# Tuning a nanobody against a Mucilaginibacter DUF4844 protein

The target is a DUF4844 domain-containing protein from Mucilaginibacter, possibly just one domain of it. The site is a mostly helical surface with an adjoining loop, mixing charged, polar and hydrophobic side chains.

Target sequence: MKKLFIIILLFAAGISNKTFAQGDNAQARQQLHSFKIKAKLNPETGEVNYRGLSKPELQPKLNSLLNVVADDFIKISGDGVSSDKFEDYVRIGLTRFGPYYADLDLEDKKRICAYFTELMEDVNLESPDAILTNWINGYDPAVK

Starting binder, a 112-residue nanobody: EVQLVESGGGLVQAGGSLRLSCVASGITLSDNVFAWYRQPPGNERDWVATIVPDLKDDADSVKGRFTVSRDNAKNTLYLQMNSLEPEDTATYYCWDFNNNIWGQGTLVTVSS

Here is the predicted structure of the unmutated complex.
Amino acid sequence: MKKLFIIILLFAAGISNKTFAQGDNAQARQQLHSFKIKAKLNPETGEVNYRGLSKPELQPKLNSLLNVVADDFIKISGDGVSSDKFEDYVRIGLTRFGPYYADLDLEDKKRICAYFTELMEDVNLESPDAILTNWINGYDPAVK
Amino acid sequence: EVQLVESGGGLVQAGGSLRLSCVASGITLSDNVFAWYRQPPGNERDWVATIVPDLKDDADSVKGRFTVSRDNAKNTLYLQMNSLEPEDTATYYCWDFNNNIWGQGTLVTVSS
């Protein structure tokens, strides 16, 4: 009787979708700093087979927008910060790309999403796939 | 049906203030991500500010001068614009990230 009651309560309590950044706070900040240093959105070969941006002249601007997200993550990083907080910064970061959305093809959008996944991994969190999928399928503001 | 309607634009002198409104219908504001963009005459649309349920951020060009906020009871998003400069002249648009809906825009003209 008591064991069954405890099991039922544990299952009910265990349906929360919240996760938290875990592990060494110094390691997470070092990984985020390394993210900012590397050149992003250039042609790549190997496992990541990316041809580069459809409009290569946007690379410095879009790279800087990704670096702003890393800076936001550094600012809030620490033990016990919820995934909801990091995901809010992902949403904000994606909105910064709005002016360039029409200039991004599907391969560009997928590569940008992979960088957001890397940022979440740098803070020991899962990829925010629902947010990223919504952005890829988003409205093109330049087509009004 | 989801709609966003911007208002509050107009002509203002440099150094002045203006408050833009974006009234949402068919959605609940409290959980959605909203952003303001602006399109200066003859230029591309620029990001201005974003608000999420518990957080907000804005572009460096407007930092400290513009404040995004929302009133969930009125289902209205606001952009408070202070210390306006001629470079702030643009059509301002609100956008709902969650539903991918744009407003029609409201024109702000800042005279020198």
């Amino acid at each position: 009787m008591k064991k069954l009651f405890i099991i039922i309560l544990l299952f009910a309590a265990g349906i929360s979708n919240k996760t938290f950044a875990q592990g060494d706070n110094a390691q997470a900040r070092q990984q985020l700093h390394s993210f900012k240093i590397k050149a992003k959105l250039n042609p790549e070969t190997g496992e990541v087979n990316y041809r580069g941006l459809s409009k290569p002249e946007l690379q410095p601007k879009l790279n800087s927008l990704l670096n702003v997200v890393a800076d936001d993550f550094i600012k809030i990083s620490g033990d016990g910060v919820s995934s909801d907080k990091f995901e809010d910064y992902v949403r904000i970061g994606l909105t910064r790309f709005g002016p360039y959305y029409a200039d991004l093809d599907l391969e560009d959008k997928k590569r940008i999403c992979a960088y957001f996944t890397e940022l979440m991994e740098d803070v020991n969190l899962e990829s925010p796939d629902a947010i990223l999928t919504n952005w890829i399928n988003g409205y093109d503001p330049a087509v009004k | 049906e989801v709609q966003l309607v911007e208002s509050g634009g107009g002509l203002v002198q440099a150094g002045g203030s203006l408050r833009l409104s974006c009234v949402a219908s068919g959605i609940t504001l409290s959980d959605n991500v909203f952003a303001w963009y602006r399109q200066p005459p003859g230029n591309e649309r620029d990001w201005v500010a974003t608000i999420v349920p518990d957080l907000k951020d804005d572009a460096d060009s407007v930092k400290g001068r513009f404040t995004v906020s929302r009133d969930n009871a009125k289902n209205t998003l606001y952009l408070q614009m202070n210390s306006l400069e001629p470079e702030d002249t643009a059509t301002y648009y609100c956008w709902d990230f969650n539903n991918n809906i744009w407003g029609q825009g409201t024109l702000v003209t800042v005279s020198s």

Residues are numbered sequentially along each chain, not by an antibody scheme. Every structure and binding effect here is computed; nothing has been measured. Each round makes substitutions in the best binder so far, the incumbent, and is judged against it.

## Round 1: A35R

Problem: The binder's Ala35, in CDR1, rests against the target's Thr95. Is A35R a predicted upgrade over the starting design?

Solution: No, it's a large downgrade, and the complex cannot be modelled reliably. A long, charged arginine probably doesn't fit where a methyl group meets the target. Ala35 stays.

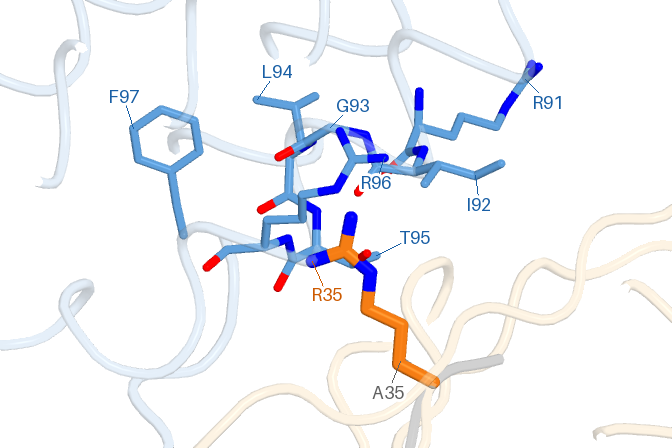
A35R overlaid on the earlier pose near the target's Leu94, Thr95 and Arg96, with the old side chain gray, the new one orange and target residues blue. Dashes in these pictures mark polar contacts in a single prediction; some don't hold up in repeat predictions, and the text doesn't count them.

## Round 2: L55F and F97W

Problem: Leu55 in CDR2 touches the target's Tyr89 and Ile92. Phe97 in CDR3 meets the target's Leu94, Thr95 and Trp135, and its backbone hydrogen-bonds to Asn134. Does L55F with F97W lose or gain predicted affinity?

Solution: It loses affinity and is dropped. Phe55 keeps the same partners, while Trp97 adds the target's Arg91 and Ile131 but gives up the hydrogen bond. The binder shifts and its Ala35 leaves the target's Thr95, suggesting that the added bulk disturbs the fit.

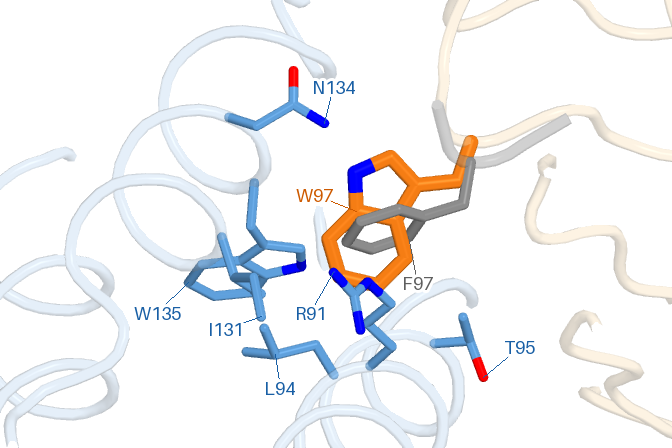
F97W with the target's Arg91, Leu94, Thr95, Ile131 and Trp135.

## Round 3: N98T

Problem: Asn98 in CDR3 only grazes the target's Asn134. Is predicted binding better after N98T, or not?

Solution: It's much worse, with no dependable binding geometry, so Asn98 stays. So light a contact doesn't explain the loss. Perhaps the loop needs a backbone shape that asparagine adopts more easily than branched threonine.

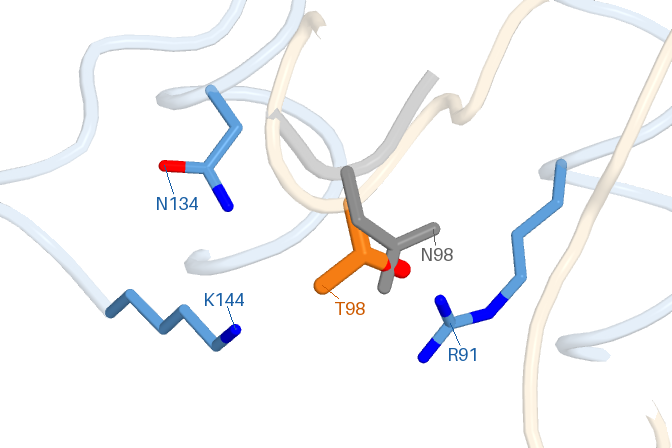
N98T near the target's Arg91, Asn134 and Lys144.

## Round 4: N99S and N100K

Problem: In CDR3, Asn99 has no lasting target contact. Asn100 lies against the target's Gly138 and Tyr139, hydrogen-bonding to the latter's backbone. Is predicted binding diminished by N99S with N100K?

Solution: No, it is enhanced, and this becomes the incumbent. Ser99 stays clear of the target. Lys100 keeps Gly138 and trades Tyr139 for hydrogen bonds to the target's Asn134, which the binder's Phe97 and Asn98 also engage more closely. Lysine's reach may help seat the loop, though the substitutions aren't tested separately.

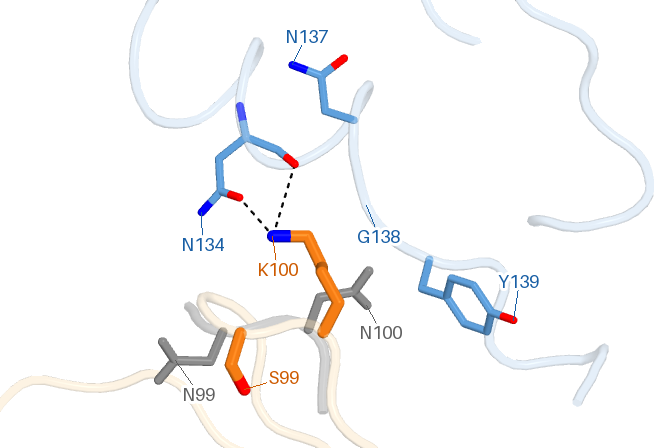
N100K and N99S with the target's Asn134, Gly138 and Tyr139.

## Round 5: P53L and F97R

Problem: Pro53 in CDR2 brushes the target's Asp88, while the binder's Phe97 sits among the target's Leu94, Thr95, Ile131, Asn134 and Trp135. What is the expected affinity change for P53L with F97R?

Solution: A large decrease, with no trustworthy model of the complex, so both are discarded. Putting a charge into a largely hydrophobic patch is a plausible cause, but P53L may contribute.

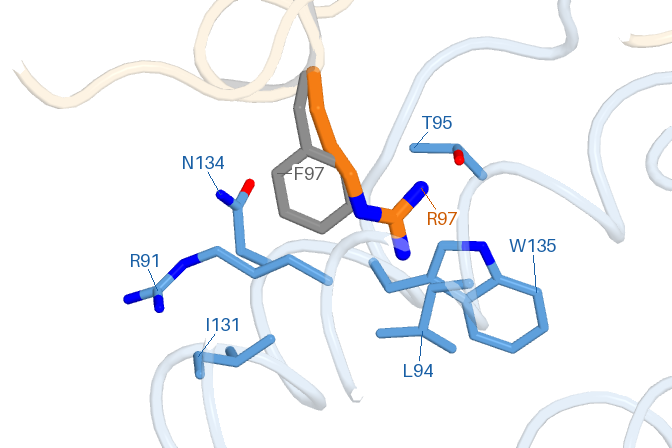
F97R overlaid on the earlier pose, with the target's Leu94, Ile131 and Trp135.

## Round 6: D57V and F97G

Problem: Asp57 in CDR2 forms a salt bridge with the target's Arg96 but lies near its like-charged Asp72. The binder's Phe97 occupies the patch around the target's Leu94 and Trp135. Do D57V and F97G reduce the modelled hold on the target?

Solution: No, the hold is about the same, and the incumbent stays. Val57 touches the target's Ile92, while Gly97 hardly reaches Asn134. Repulsions with the target's Asp72 and Asp88 disappear, which may offset the lost salt bridge and packing.

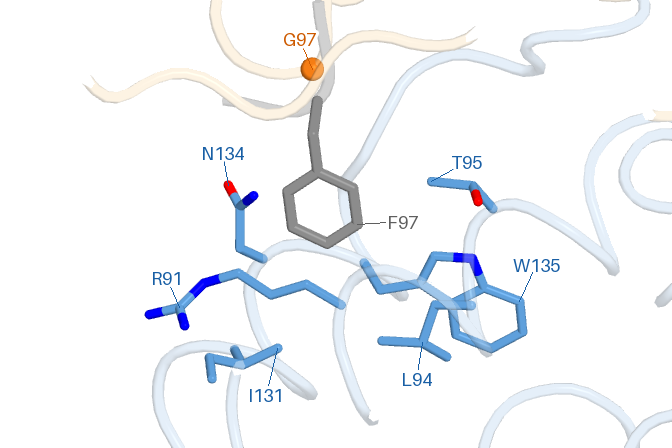
F97G with the target's Leu94, Thr95, Asn134 and Trp135.

## Round 7: V52I and L55V

Problem: In CDR2, Val52 contacts the target's Asp88 and Ile92, and Leu55 its Tyr89 and Ile92. Is V52I with L55V a predicted upgrade?

Solution: No, it's a steep downgrade and is set aside. The binder moves: Ile52 now meets the target's Ala142, and Val55 swaps Tyr89 for Asp88. Both substitutions are conservative, so shape likely matters here as well as hydrophobicity.

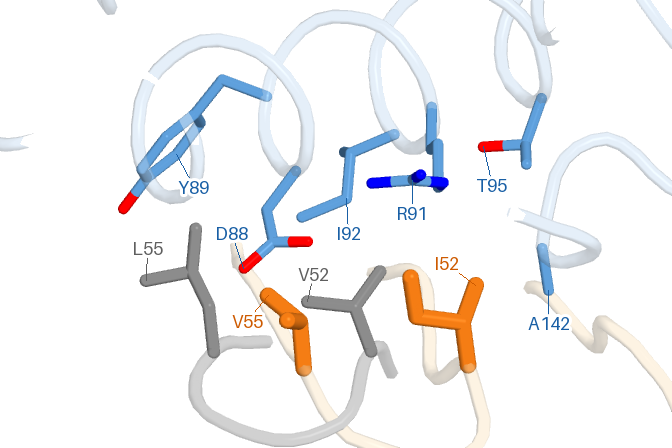
L55V and V52I with the target's Asp88, Tyr89, Ile92 and Ala142.

## Round 8: L55K and K100Y

Problem: The binder's Leu55 covers the target's Tyr89 and Ile92, while its Lys100 touches Gly138 and hydrogen-bonds to Asn134. Does predicted affinity rise or fall with L55K and K100Y?

Solution: It falls sharply, and no convincing complex emerges. Lysine may suit the hydrophobic contact poorly, and tyrosine may fail to replace a flexible hydrogen-bond donor. Neither is kept.

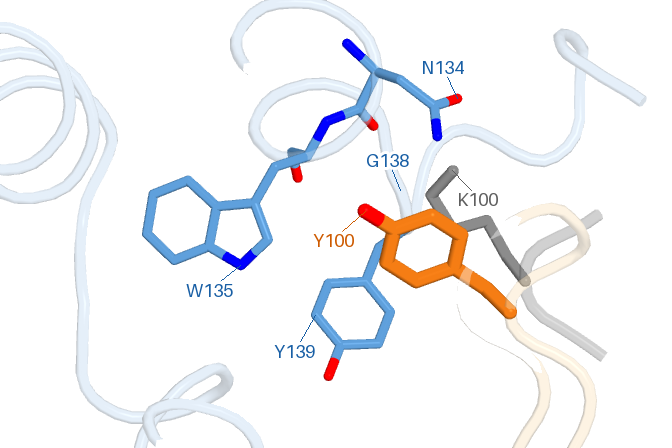
K100Y with the target's Asn134, Trp135, Gly138 and Tyr139.

## Round 9: K56T and D57N

Problem: Lys56 in CDR2 makes no consistent target contact. Its neighbour Asp57 pairs with the target's Arg96, close to Asp72. Is predicted binding better after K56T and D57N?

Solution: Better, yes, and both carry forward. Thr56 remains off the target. Asn57 hydrogen-bonds to the target's Arg96 and touches Ile92, and the binder's Asn98 picks up the target's Tyr139. A neutral amide plausibly keeps the polar partner without repelling Asp72, though K56T may also matter.

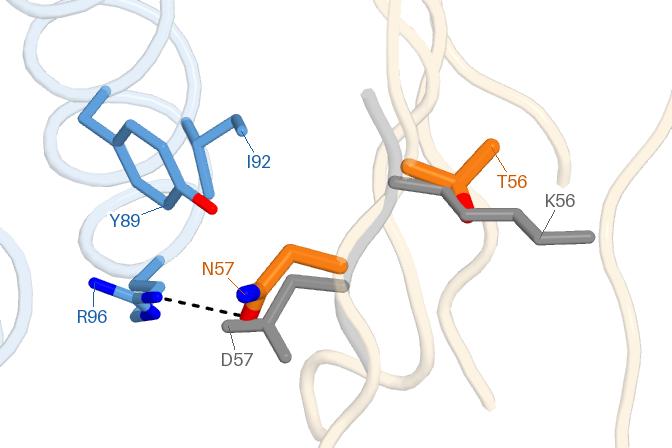
D57N and K56T with the target's Tyr89, Ile92 and Arg96.

## Round 10: F97L

Problem: The binder's Phe97 now contacts the target's Leu94, Asn134 and Trp135. Does F97L diminish predicted binding?

Solution: No, it enhances it, giving a new incumbent. Leu97 nestles against the target's Arg91, Leu94 and Thr95. The binder's Trp95 gains the target's Gly98, and Lys100 reaches the target's Tyr101 and hydrogen-bonds to the Trp135 backbone. A smaller hydrophobe seems to preserve packing while letting its neighbours settle closer.

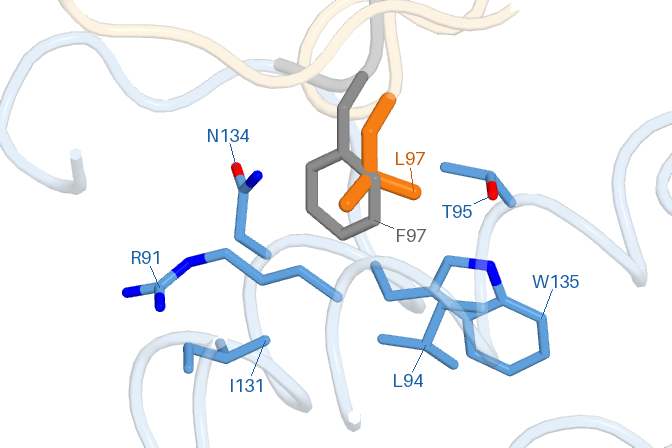
F97L with the target's Arg91, Leu94, Thr95 and Trp135.

## Round 11: W95T and K100F

Problem: Trp95 in CDR3 lies on the target's Thr95 and Gly98. The binder's Lys100 meets the target's Tyr101 and Trp135. What affinity change is expected from W95T with K100F?

Solution: A large decrease, leaving the binder's placement uncertain. Threonine offers far less surface than tryptophan, and phenylalanine cannot donate lysine's hydrogen bond. Either could be responsible, and both are dropped.

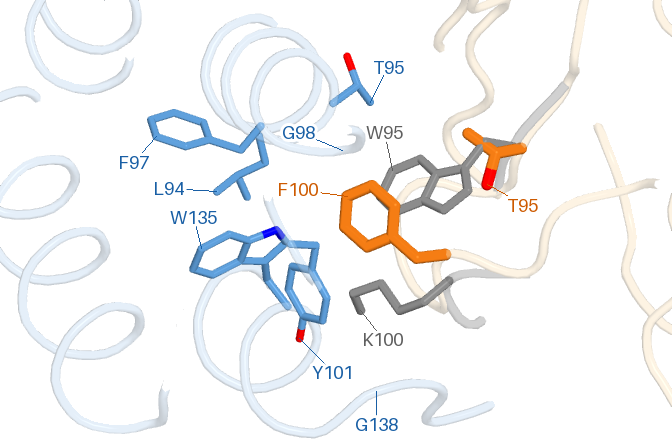
K100F and W95T overlaid on the earlier pose, with the target's Thr95, Gly98, Tyr101 and Trp135.

## Round 12: I27F and V52N

Problem: Ile27 in CDR1 has no regular target partner, and Val52 in CDR2 touches the target's Asp88. Do I27F and V52N loosen the predicted hold?

Solution: Yes, greatly, and the model finds no reliable arrangement. Asparagine may be too polar for valine's spot, or phenylalanine may disturb CDR1. The incumbent stands.

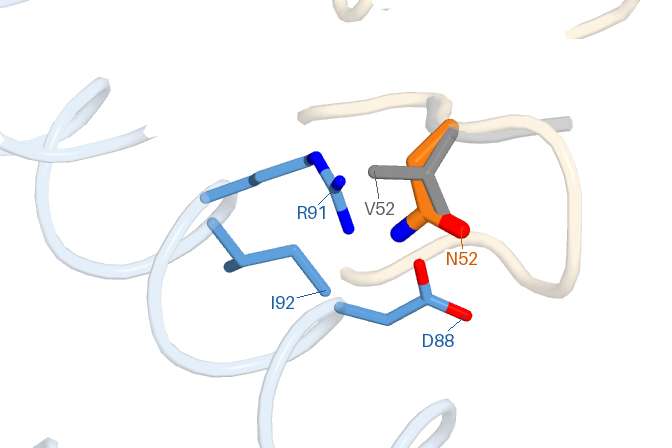
V52N overlaid on the earlier pose, with the target's Asp88, Arg91 and Ile92.

## Round 13: L55V and K100P

Problem: The binder's Leu55 touches the target's Tyr89 and Ile92, and its Lys100 contacts Tyr101 and bonds to the Trp135 backbone. Is L55V with K100P an upgrade in predicted binding?

Solution: No, it's a major downgrade and isn't kept. Val55 retains both partners and adds the target's Asp88. Pro100 touches the target's Tyr101 and Gly138 but loses Trp135. Proline cannot donate a hydrogen bond and constrains the loop, a likely cost, although L55V also featured in round 7's loss.

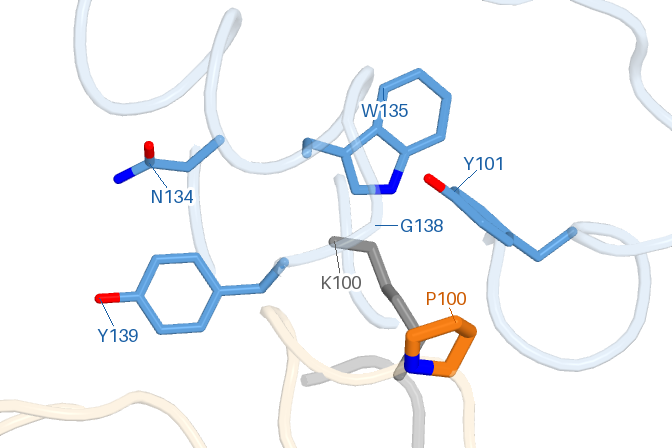
K100P with the target's Tyr101, Trp135 and Gly138.

## Round 14: T50A and L55F

Problem: Thr50 in CDR2 contacts the target's Ile92 and hydrogen-bonds to Thr95, while the binder's Leu55 rests on Tyr89 and Ile92. Does T50A with L55F lose or gain predicted affinity?

Solution: Neither, so the incumbent remains. Ala50 keeps only the target's Ile92, but the framework's Trp47 now hydrogen-bonds to Thr95, and Phe55 extends to the target's Lys85 and Asp88. These gains may balance the loss. Phenylalanine can apparently fit here, making F97W the likelier problem in round 2.

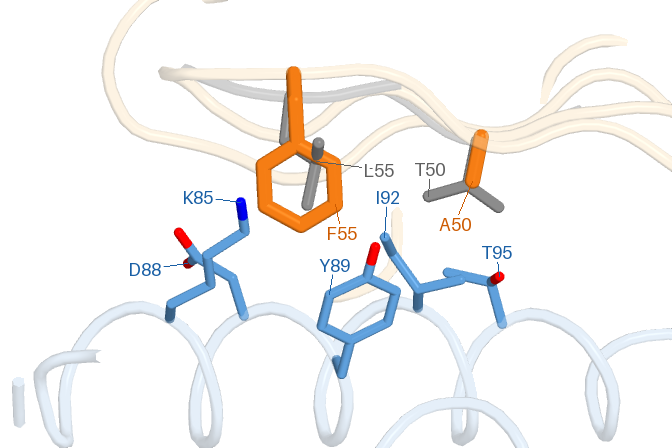
L55F and T50A with the target's Lys85, Asp88, Tyr89, Ile92 and Thr95.

## Round 15: T50N and N98G

Problem: The binder's Thr50 engages the target's Ile92 and Thr95, and its Asn98 shares a backbone-to-backbone hydrogen bond with the target's Tyr139. Is modelled binding better after T50N and N98G, or not?

Solution: It's far worse, without a credible docking position, and both are discarded. Glycine could make the same backbone bond in principle, but may leave CDR3 too floppy. T50N's share is unknown.

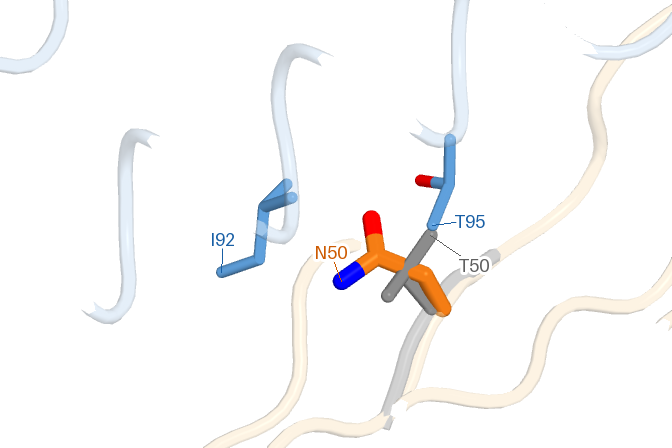
T50N overlaid on the earlier pose, with the target's Ile92 and Thr95.

## Round 16: V52P and S99L

Problem: The binder's Val52 sits against the target's Asp88, and its Ser99 skims Tyr139. Is predicted binding diminished by V52P with S99L?

Solution: Yes, severely, and the complex is too uncertain to interpret. Proline might distort CDR2, or leucine might crowd the target's loop. Neither carries forward.

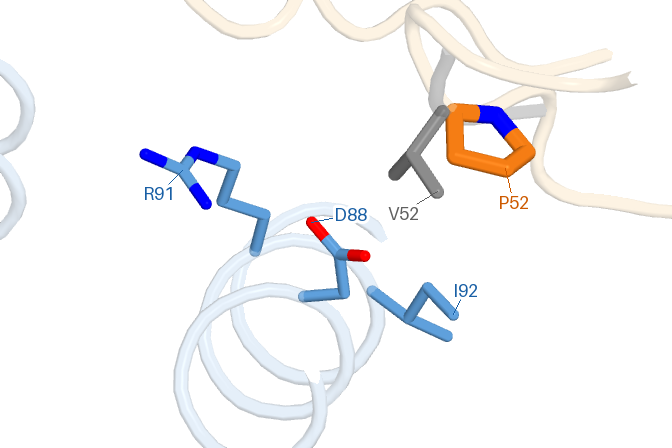
V52P overlaid on the earlier pose, with the target's Asp88, Arg91 and Ile92.

## Round 17: F34V and P53K

Problem: Neither Phe34 in CDR1 nor Pro53 in CDR2 has a persistent target contact in the incumbent. What is the expected affinity change for F34V with P53K?

Solution: An increase, and this becomes the incumbent. Val34 stays off the target, while Lys53 forms a salt bridge with the target's Asp88, despite the nearby positive Arg91. The binder's Val52 gains Arg91, and its Trp95 loses the target's Thr95. The charge pair is a plausible reason, but F34V could help indirectly.

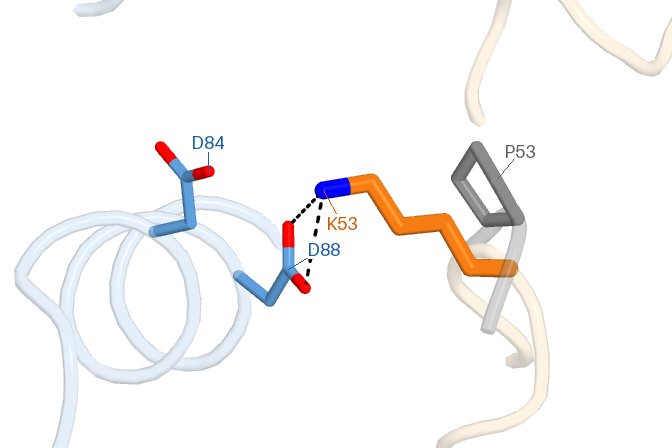
P53K with the target's Asp84 and Asp88.

## Round 18: T50N and N98S

Problem: The binder's Thr50 still contacts the target's Ile92 and Thr95, and its Asn98 bonds to the Tyr139 backbone. Do T50N and N98S reduce the predicted hold?

Solution: Yes, the hold is reduced, and the incumbent stays. Asn50 keeps the hydrogen bond to the target's Thr95 but leaves Ile92. Ser98 loses Tyr139 and only brushes Gly138, and the binder's Asn57 releases the target's Arg96. New hydrogen bonds from the binder's Trp47 and Lys100 apparently don't compensate.

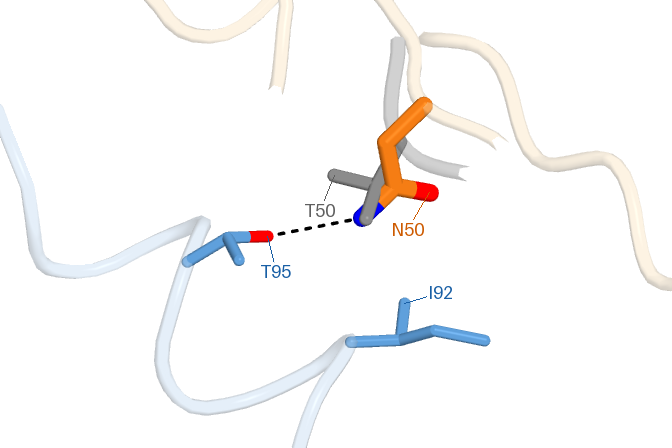
T50N with the target's Ile92 and Thr95.

## The final design

The best design comes from round 17 and carries F34V, P53K, K56T, D57N, F97L, N99S and N100K. It is predicted to bind far better than the start, with a confidently modelled interface.

Final sequence: EVQLVESGGGLVQAGGSLRLSCVASGITLSDNVVAWYRQPPGNERDWVATIVKDLTNDADSVKGRFTVSRDNAKNTLYLQMNSLEPEDTATYYCWDLNSKIWGQGTLVTVSS

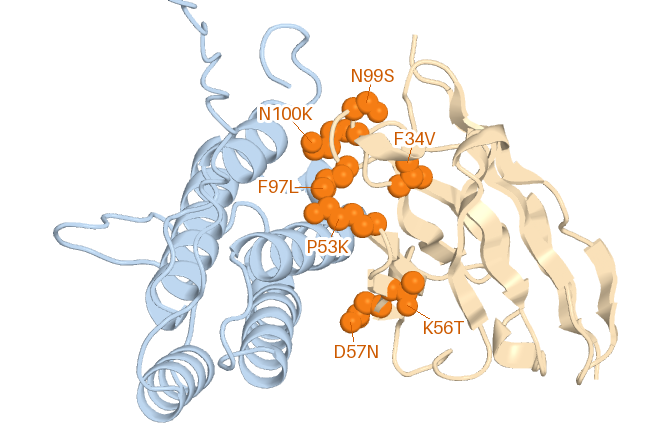
The final complex, with the target pale blue, the binder pale orange and side chains that differ from the start as orange spheres.

## What this target wants

The predictions favor a close fit around the target's Thr95, supplied by the binder's small Ala35, hydrogen-bonding Tyr37 and Thr50, and aromatic Trp47. Nearby, the binder's Trp95 and Trp102 cover the target's Gly98. Arginine at position 35 is strongly disfavored.

In CDR2, they favor hydrophobic Val52 and Leu55 over the target's Ile92, positive Lys53 opposite its Asp88, and neutral, polar Asn57 beside its Arg96. Phenylalanine at 55 looks tolerable alongside Ala50. Variants that replace Val52, put valine or lysine at 55, or put asparagine at 50 all fare worse, though each includes a second substitution.

In CDR3, they favor a medium-sized hydrophobe at 97, where leucine on its own beats phenylalanine and variants with tryptophan or arginine lose ground. Position 98 prefers asparagine over every alternative tried, even though its final contact is through the backbone. Position 100 appears to want lysine's long, flexible hydrogen-bond donor reaching the target's Trp135, and the paired substitutions that put an aromatic or proline there are all predicted to bind far worse.